# Side-chain swaps in an antibody Fv modelled against a Deinococcus sulfurtransferase

The target, a rhodanese-related sulfurtransferase from Deinococcus: MTDPASSPAAWPFGPDVTIVDIRAQELRFREPLEKLLANPVVPMSLERIEKKNHGLSGRVVVVCEVGLRSNVAAMYLRADGLDAEHLPGGARALRRDSLT

The starting antibody Fv: VH: QVQLQESGPGLVKPSETLSLTCTVSGGSISSKLWSWVRQPPGKGLEWIGYILPGNLAFYNPSLKSRLTISVDMSKSQFSLTLSSATAADTAVYYCARLSHLGSSLVFDYWGQGTLVTVSS VL: DIVMTQSPLSLPVTPGEPASISCRSSQSLLEDDDKYGLAWYLQKPGQSPQLLIYLNSKRASGVPDRFSGSGSGTDFTLKISRVEAEDVGVYYCMQDLQFPLTFGQGTRLEIK

The predicted pose of the binder on its target:
């Protein structure tokens, strides 16, 4: 379910950013962010971001499960010149709010 | 082989600024996360903060209001300043590299540590 | 902040015997897919800390296989199958689930 009208209250970034999902593939498939948000979602690894092997541009928000690793990833992307932020509390917090 | 070495005054007066420098050798300082960790005498370890060169620092909230971490790329050094020092800031200070192992964030290289005493 | 609590704080061990150190977190350290954001460090006398275990159960490079980590949720254990004299020091658990990174208070392992 990707209905924008049901966007979780914990998503402060609006529709005009690309989500960079750095969670493991199994979790990305089991709990896809596409069911929670209408934003474009690009899978990526923290390792590729650290090594500047990412190809990302524009305004992005990095998401991991709990918010720690995405904070680090966003710092790497900002050092590469992107307008990058991370979601505090990660996808877990997003799912928690979407159930209430 | 990456090596880290702390330097700076071992004695700081109360209310003054504690300042330390870590010199990184045997590897590039760029594109790595560089951190400070401290250990009060006879006590455990406390993470202080880290910096990614490019002026992107992240601080422990308990210290954030007094803390600055900075990098000098030309000298291959990163530094710590902690203003308004008190006796509670007496500790061995370590610089360390923060690295990813899989999804884990760990300290893989440490300096030797330097004792800083905050006393009259 | 996630509080990390270790027990025992002091652990005297006879050489050649096993040792077990407990670490408890104030909240689950589960990150994803049965991965726990927990590491163990050893600080030998007069030395800087060194990484022993990351992701709860994976040994860092060069760490002997007598060291193993296990646990889940909020309860974690470091085991040494046969303690050697070089294992003396203070053992710290650390969580890397949330910032700030936090350590347990340490367990001092001594040979009796």
């Amino acid at each position: 379910m990707t209905d924008p009208a049901s966007s979780p209250a914990a998503w402060p970034f609006g529709p005009d950013v690309t989500i960079v999902d750095i969670r493991a593939q199994e979790l990305r498939f089991r709990e896809p962010l596409e069911k929670l948000l209408a934003n474009p979602v690009v899978p990526m690894s923290l390792e590729r971001i650290e090594k500047k092997n990412h190809g990302l541009s524009g305004r992005v928000v990095v998401v991991c499960e709990v918010g720690l690793r995405s904070n680090v990833a966003a710092m790497y992307l900002r050092a590469d010149g992107l307008d990058a932020e991370h979601l505090p509390g990660g996808a877990r917090a997003l799912r928690r709010d979407s159930l209430t | 082989q990456v090596q880290l070495q702390e330097s700076g005054p071992g004695l700081v007066k109360p209310s003054e600024t504690l300042s330390l420098t870590c010199t990184v050798s045997g590897g590039s300082i760029s594109s790595k996360l560089w951190s400070w960790v401290r250990q009060p005498p006879g006590k455990g370890l406390e993470w202080i903060g880290y910096i990614l060169p490019g002026n992107l620092a992240f601080y422990n909230p308990s210290l954030k209001s007094r803390l600055t971490i900075s990098v000098d790329m030309s000298k291959s050094q990163f530094s710590l300043t902690l203003s308004s020092a008190t006796a509670a800031d007496t500790a061995v200070y370590y610089c360390a590299r923060l690295s990813h192992l899989g999804s884990s964030l760990v300290f893989d290289y440490w300096g030797q540590g330097t004792l800083v005493t905050v006393s009259s | 902040d996630i509080v990390m609590t270790q027990s025992p704080l002091s652990l005297p061990v006879t050489p050649g015997e096993p040792a077990s150190i407990s670490c408890r977190s104030s909240q689950s350290l589960l990150e994803d897919d049965d991965k726990y954001g927990l590491a163990w460090y050893l600080q030998k006398p007069g030395q800087s800390p060194q990484l022993l275990i990351y992701l709860n159960s994976k040994r860092a490079s060069g760490v002997p296989d007598r060291f193993s980590g296990s646990g889940s949720g909020t309860d974690f254990t470091l085991k040494i199958s046969r303690v050697e004299a070089e294992d003396v020091g203070v053992y710290y658990c650390m969580q890397d689930l949330q910032f700030p990174l936090t350590f347990g208070q340490g367990t001092r392992l001594e040979i009796k």

The site was largely helical. Target L68, N71, V72, M75 and Y76 formed a mostly nonpolar centre, flanked by charged residues including E26, R30, E50, R69 and R92. Binder residues are marked heavy or light and numbered sequentially along each chain; unmarked residues are the target's.

All structures and effects came from computational prediction, not measurement. Each trial was built on and compared with the template, the best design so far.

## Trial 1

Binding was modelled for light D32->G + light L97->Y, which hurt it severely. In the template, light D32 had grazed R23, A24 and L27, and light L97 had rested against V66. The variant had no reliable pose, so contacts could not explain the loss.

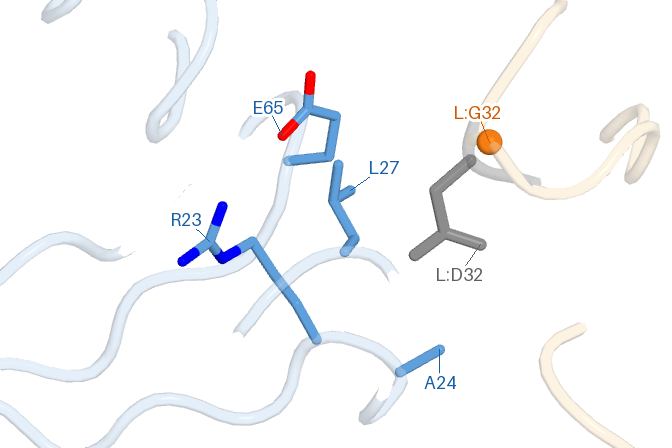
Light D32->G, laid onto the template's pose near target R23, A24 and L27, with the old side chain gray, the new orange and target residues blue. In every panel, a dashed line is a polar contact in that particular model; the description keeps to bonds found in a majority of the models.

## Trial 2

With heavy S31->N + heavy F58->Y, the binder was predicted to outbind the template, and it became the new one. The serine had only brushed the target, whereas the longer asparagine hydrogen-bonded to the E50 backbone. Heavy 58 stayed marginal beside N71 and M75. The new bond may have helped, although neither swap was tested alone.

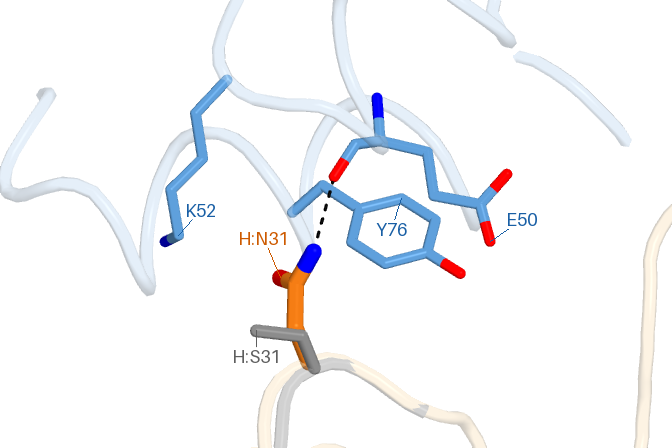
Heavy S31->N with target E50, K52 and Y76.

## Trial 3

Once light L97->Y was made, the predicted interaction weakened, and the swap was dropped. Tyrosine kept the leucine's contact with V66 and added a hydrogen bond to R92, while heavy H100 gained packing against E50. These gains left the decline unexplained.

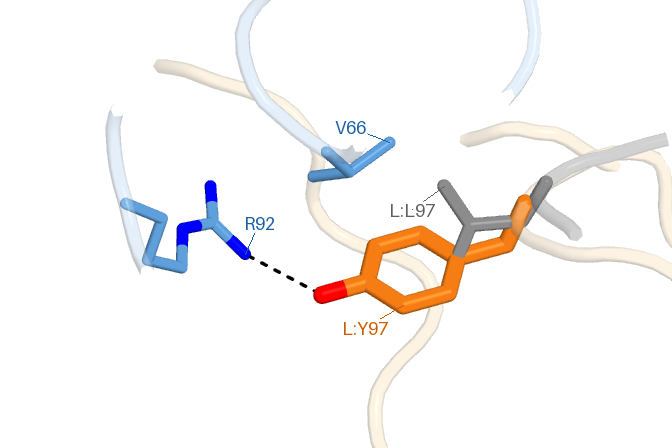
Light L97->Y with target V66 and R92.

## Trial 4

Heavy L52->R + light L30->G + light D32->T sharply reduced predicted binding and was discarded. No dependable pose emerged. In the template, heavy L52 had lain against M75 and Y76, the light L30 backbone had bonded to R92, and light D32 to the A24 backbone. Placing a charge on the nonpolar patch was one plausible cost.

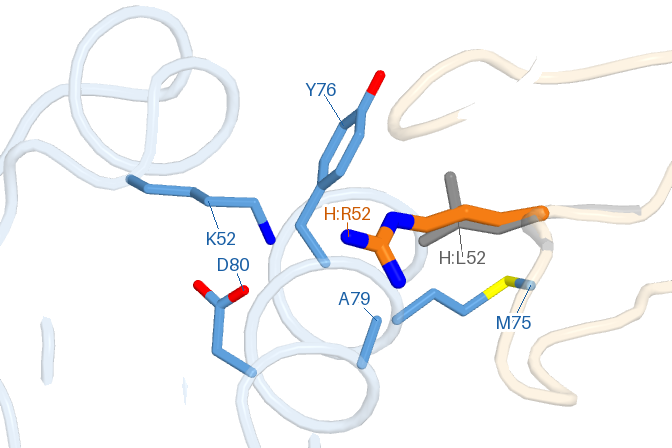
Heavy L52->R, laid onto the template's pose near target M75, Y76 and A79.

## Trial 5

With heavy P53->R + light D32->T + light L97->R, the binder was expected to track the template closely, so the template stayed. Heavy R53 reached A79, which the proline had only skimmed, and bonded to its backbone. Light T32 traded the A24 bond for packing on L27, and light R97 kept V66. The arginines lay near like charges, K52 and R92 respectively, perhaps offsetting any gain.

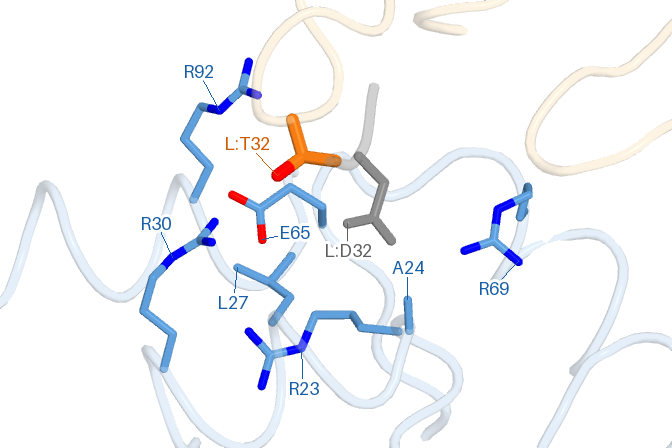
Light D32->T with target A24, L27 and R30.

## Trial 6

Once light F99->L was made, the predicted interaction was greatly strengthened, giving a new template. The smaller leucine kept L68 but gave up the ring's contact with N71. Across the interface, heavy L33 and heavy N55 engaged M75, the latter bonding to its backbone, while heavy L56 left M75, R78 and A79. Removing bulk may have let the Fv settle differently on this helix.

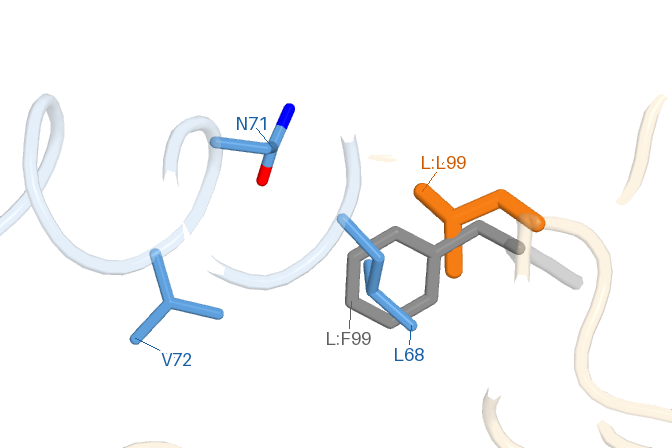
Light F99->L with target L68, N71 and V72.

## Trial 7

Binding was modelled for light D33->E + light D96->E + light L99->K, which proved far poorer and was not kept. Light E33 pressed against E26, whose like charge the aspartate had already neighboured, and light 96 still only grazed L68. Light K99 brought a charge to nonpolar L68, and the light E31 backbone lost its bond to R92. Either charge mismatch could have contributed.

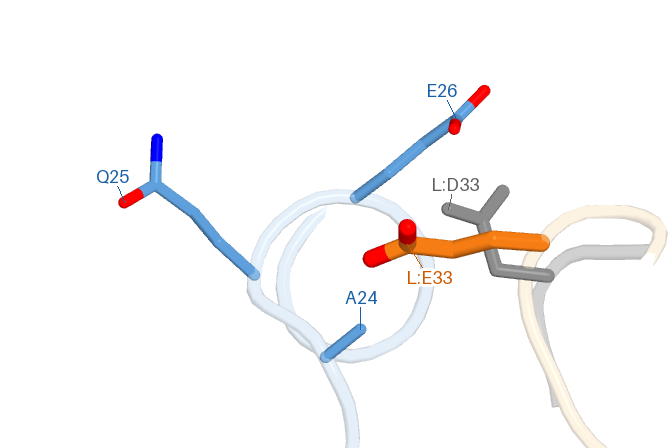
Light D33->E with target A24, Q25 and E26.

## Trial 8

With light G37->Y, the binder was predicted to fall far short of the template, which was retained. Glycine had made no steady contact, and tyrosine only brushed R69. Light D32 came near the like-charged E65, heavy L33 left M75, and heavy Y58 lost both M75 and a hydrogen bond to N71. In this background, the ring apparently disturbed the fit for little return.

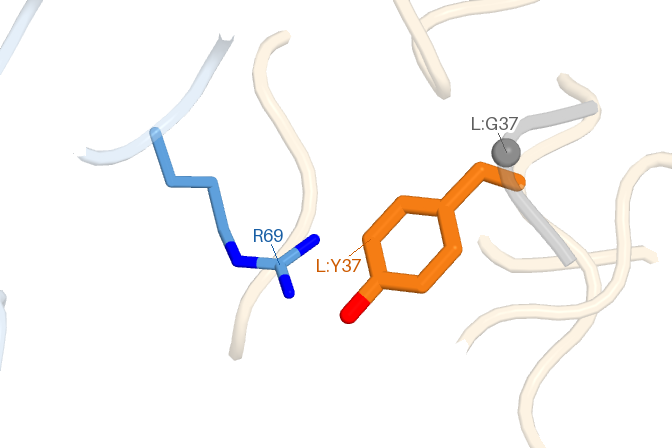
Light G37->Y with target R69.

## Trial 9

Once heavy N31->Y + heavy N55->M + light L97->Y was introduced, the modelled interaction was badly undermined, and the set was rejected. Heavy Y31 lost the E50 backbone bond but packed widely and bonded to D80, while light Y97 again reached R92. Heavy M55 touched R78 and A79 but lacked the asparagine's hydrogen bonds to R78 and the M75 backbone. Broader packing may not have repaid the lost polar anchors.

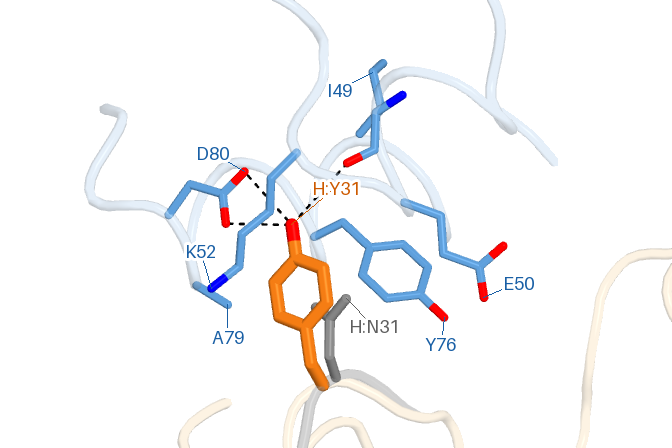
Heavy N31->Y with target E50, Y76 and D80.

## Trial 10

Heavy H100->R + heavy S104->A + light L97->Y helped predicted binding, and all were carried forward. Arginine kept L46, left Y76, reached E47 and turned the histidine's hydrogen bond with E50 into a salt bridge, despite nearby K51. Heavy A104 just reached R69, and light Y97 bonded to R92. Since that tyrosine had hurt alone on an earlier template, the salt bridge was an attractive but unproven explanation.

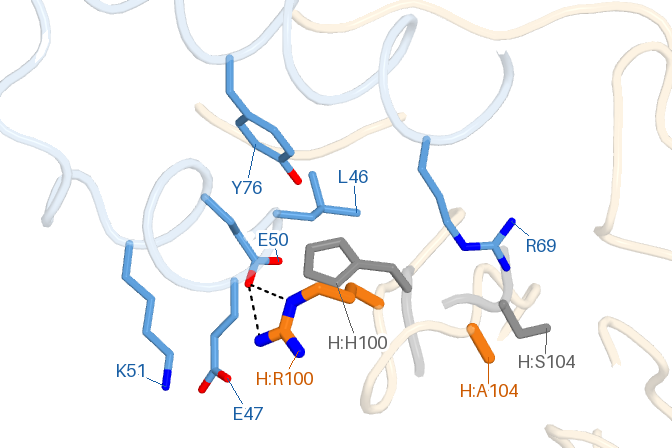
Heavy H100->R + heavy S104->A with target L46, E47, E50 and R69.

## Trial 11

With heavy N31->D, the binder was expected to match the template, and the asparagine stayed. Packing against Y76 gave way to a salt bridge with K52, apparently an even exchange.

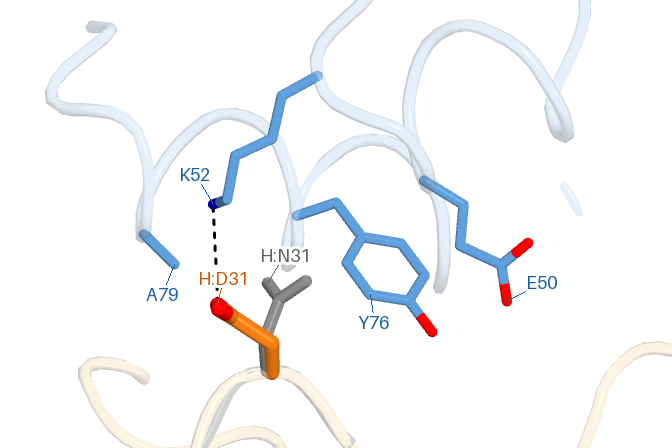
Heavy N31->D with target K52 and Y76.

## Trial 12

Once heavy L52->F + light D96->G + light L99->F was made, the predicted interaction deteriorated steeply, leaving the template unchanged. Heavy F52 kept M75 and Y76 and added A79, but light G96 lost both the salt bridge and the backbone bond to R69. Light F99 scarcely met L68, where leucine had packed on L68 and N71. Both light swaps were plausible causes, and the second reversed the gainful swap of trial 6.

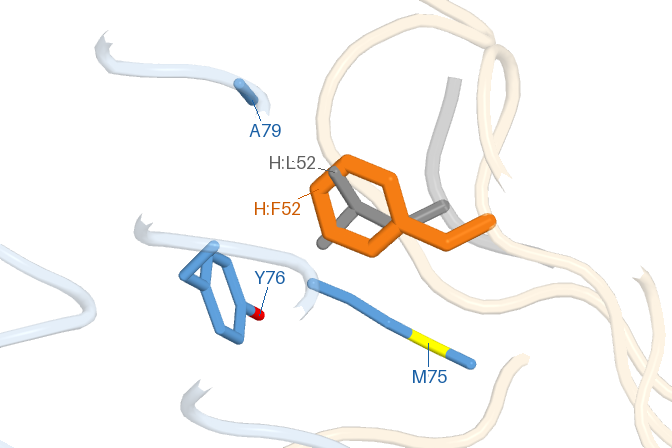
Heavy L52->F with target M75, Y76 and A79.

## Trial 13

Binding was modelled for heavy Y58->T + heavy S103->D + light G37->Y, which improved it and supplied the next template. The short threonine added a hydrogen bond to N71, against which the tyrosine had only packed. Heavy D103 kept its backbone bond to R69, and light Y37 and heavy L105 now packed on that arginine, although light E31 lost its salt bridge to it. The contrast with trial 8 suggested that light Y37 depended on its surroundings, though no swap was isolated here.

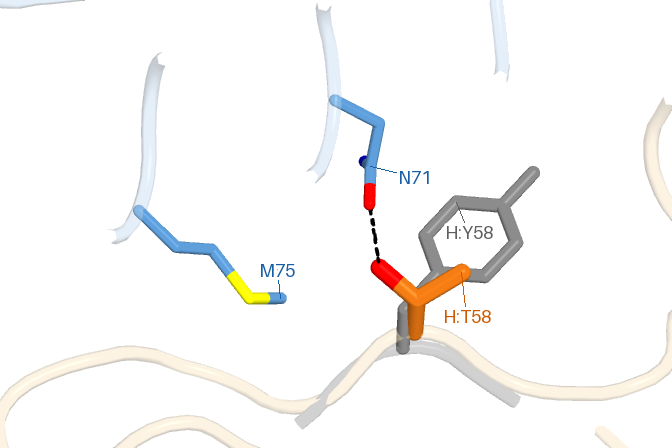
Heavy Y58->T with target N71 and M75.

## Trial 14

With heavy N31->F + heavy R100->Y + light D32->T, the binder was predicted to underperform the template by a wide margin and was set aside. Heavy F31 extended from Y76 to K52 and A79. Heavy Y100 kept L46 and met R69 and V72 but abandoned the E50 salt bridge, while light T32 kept L27 but lost the aspartate's bridge to R30. The missing charge pairs probably outweighed the added packing.

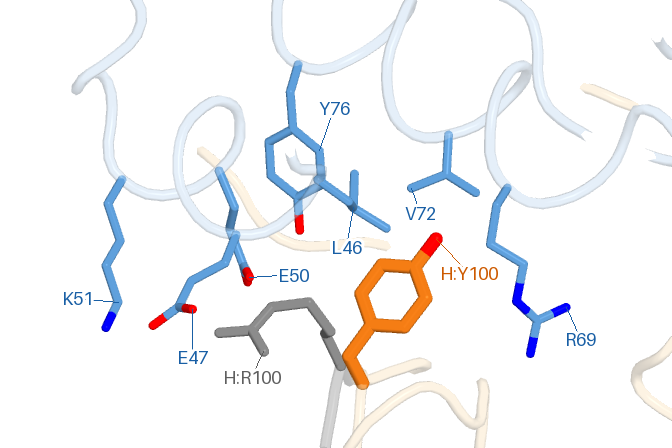
Heavy R100->Y with target L46, E50, R69 and V72.

## Trial 15

Once light D33->R was made, the predicted interaction was essentially preserved, and the swap was not adopted. An unfavorable approach to E26 became a salt bridge, but the arginine now lay near R30. Between opposite target charges, either sign seemed to carry a cost.

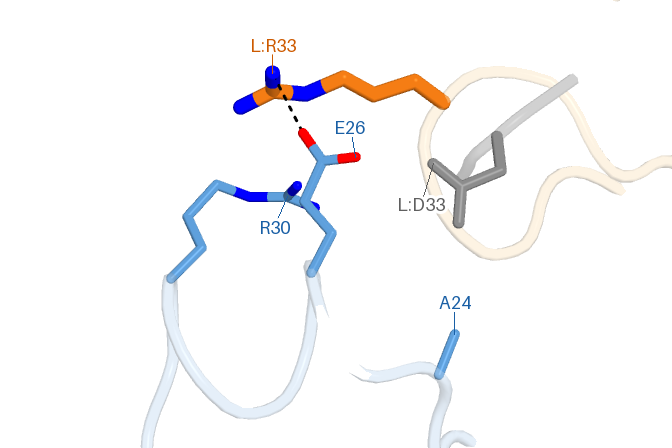
Light D33->R with target E26 and R30.

## Trial 16

Binding was modelled for heavy T58->F + light Y37->L, which hurt it, so the template stood. Phenylalanine covered N71 and M75 but could not replace the threonine's hydrogen bond. Light L37 still touched R69, yet heavy Y50 lost V72 and light L99 lost N71, suggesting a looser fit at the centre.

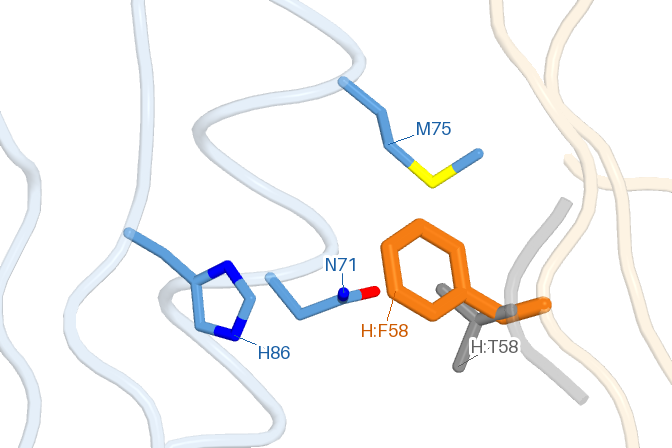
Heavy T58->F with target N71 and M75.

## The final design

The best design came from trial 13: VH: QVQLQESGPGLVKPSETLSLTCTVSGGSISNKLWSWVRQPPGKGLEWIGYILPGNLATYNPSLKSRLTISVDMSKSQFSLTLSSATAADTAVYYCARLSRLGDALVFDYWGQGTLVTVSS VL: DIVMTQSPLSLPVTPGEPASISCRSSQSLLEDDDKYYLAWYLQKPGQSPQLLIYLNSKRASGVPDRFSGSGSGTDFTLKISRVEAEDVGVYYCMQDYQLPLTFGQGTRLEIK

It carried heavy S31->N + F58->T + H100->R + S103->D + S104->A and light G37->Y + L97->Y + F99->L. Its interface was confidently modelled, and its predicted binding far exceeded that of the start.

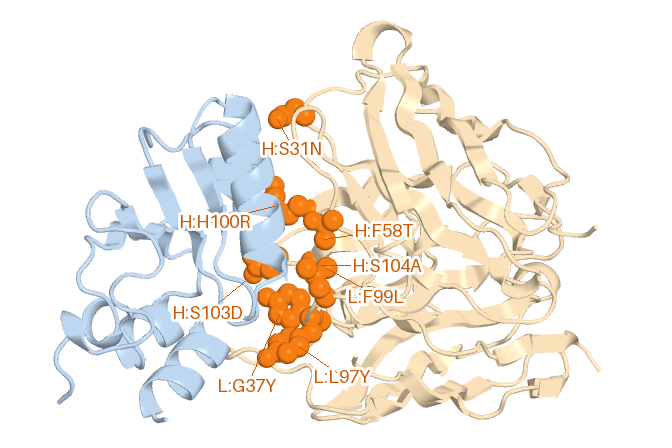
The final complex, with the target pale blue, the binder pale orange and side chains differing from the start as orange spheres.

## What the predictions favored

At the centre, the predictions favored nonpolar packing: heavy Y50 over L68, V72 and M75, heavy L52 on M75 and Y76, and heavy L105 and light L99 on L68. The clearest single gain came from leucine in place of phenylalanine at light 99. Small polar residues accompanied this core, with heavy T58 bonding to N71 and heavy N55 to R78 and the M75 backbone.

Around it, the favored design paired heavy R100 with E50, light D96 with R69 and light D32 with R30, although support for these pairs came only from combined swaps. Heavy 31 accepted asparagine or aspartate, and light 33 either charge.

The predictions argued against sets that put charges at heavy 52 or light 99, placed aromatics at heavy 31, or traded polar anchors for broader packing. Tyrosines at light 37 and light 97 each lowered predicted binding alone and were kept only alongside other swaps, so neither could be recommended outside that context.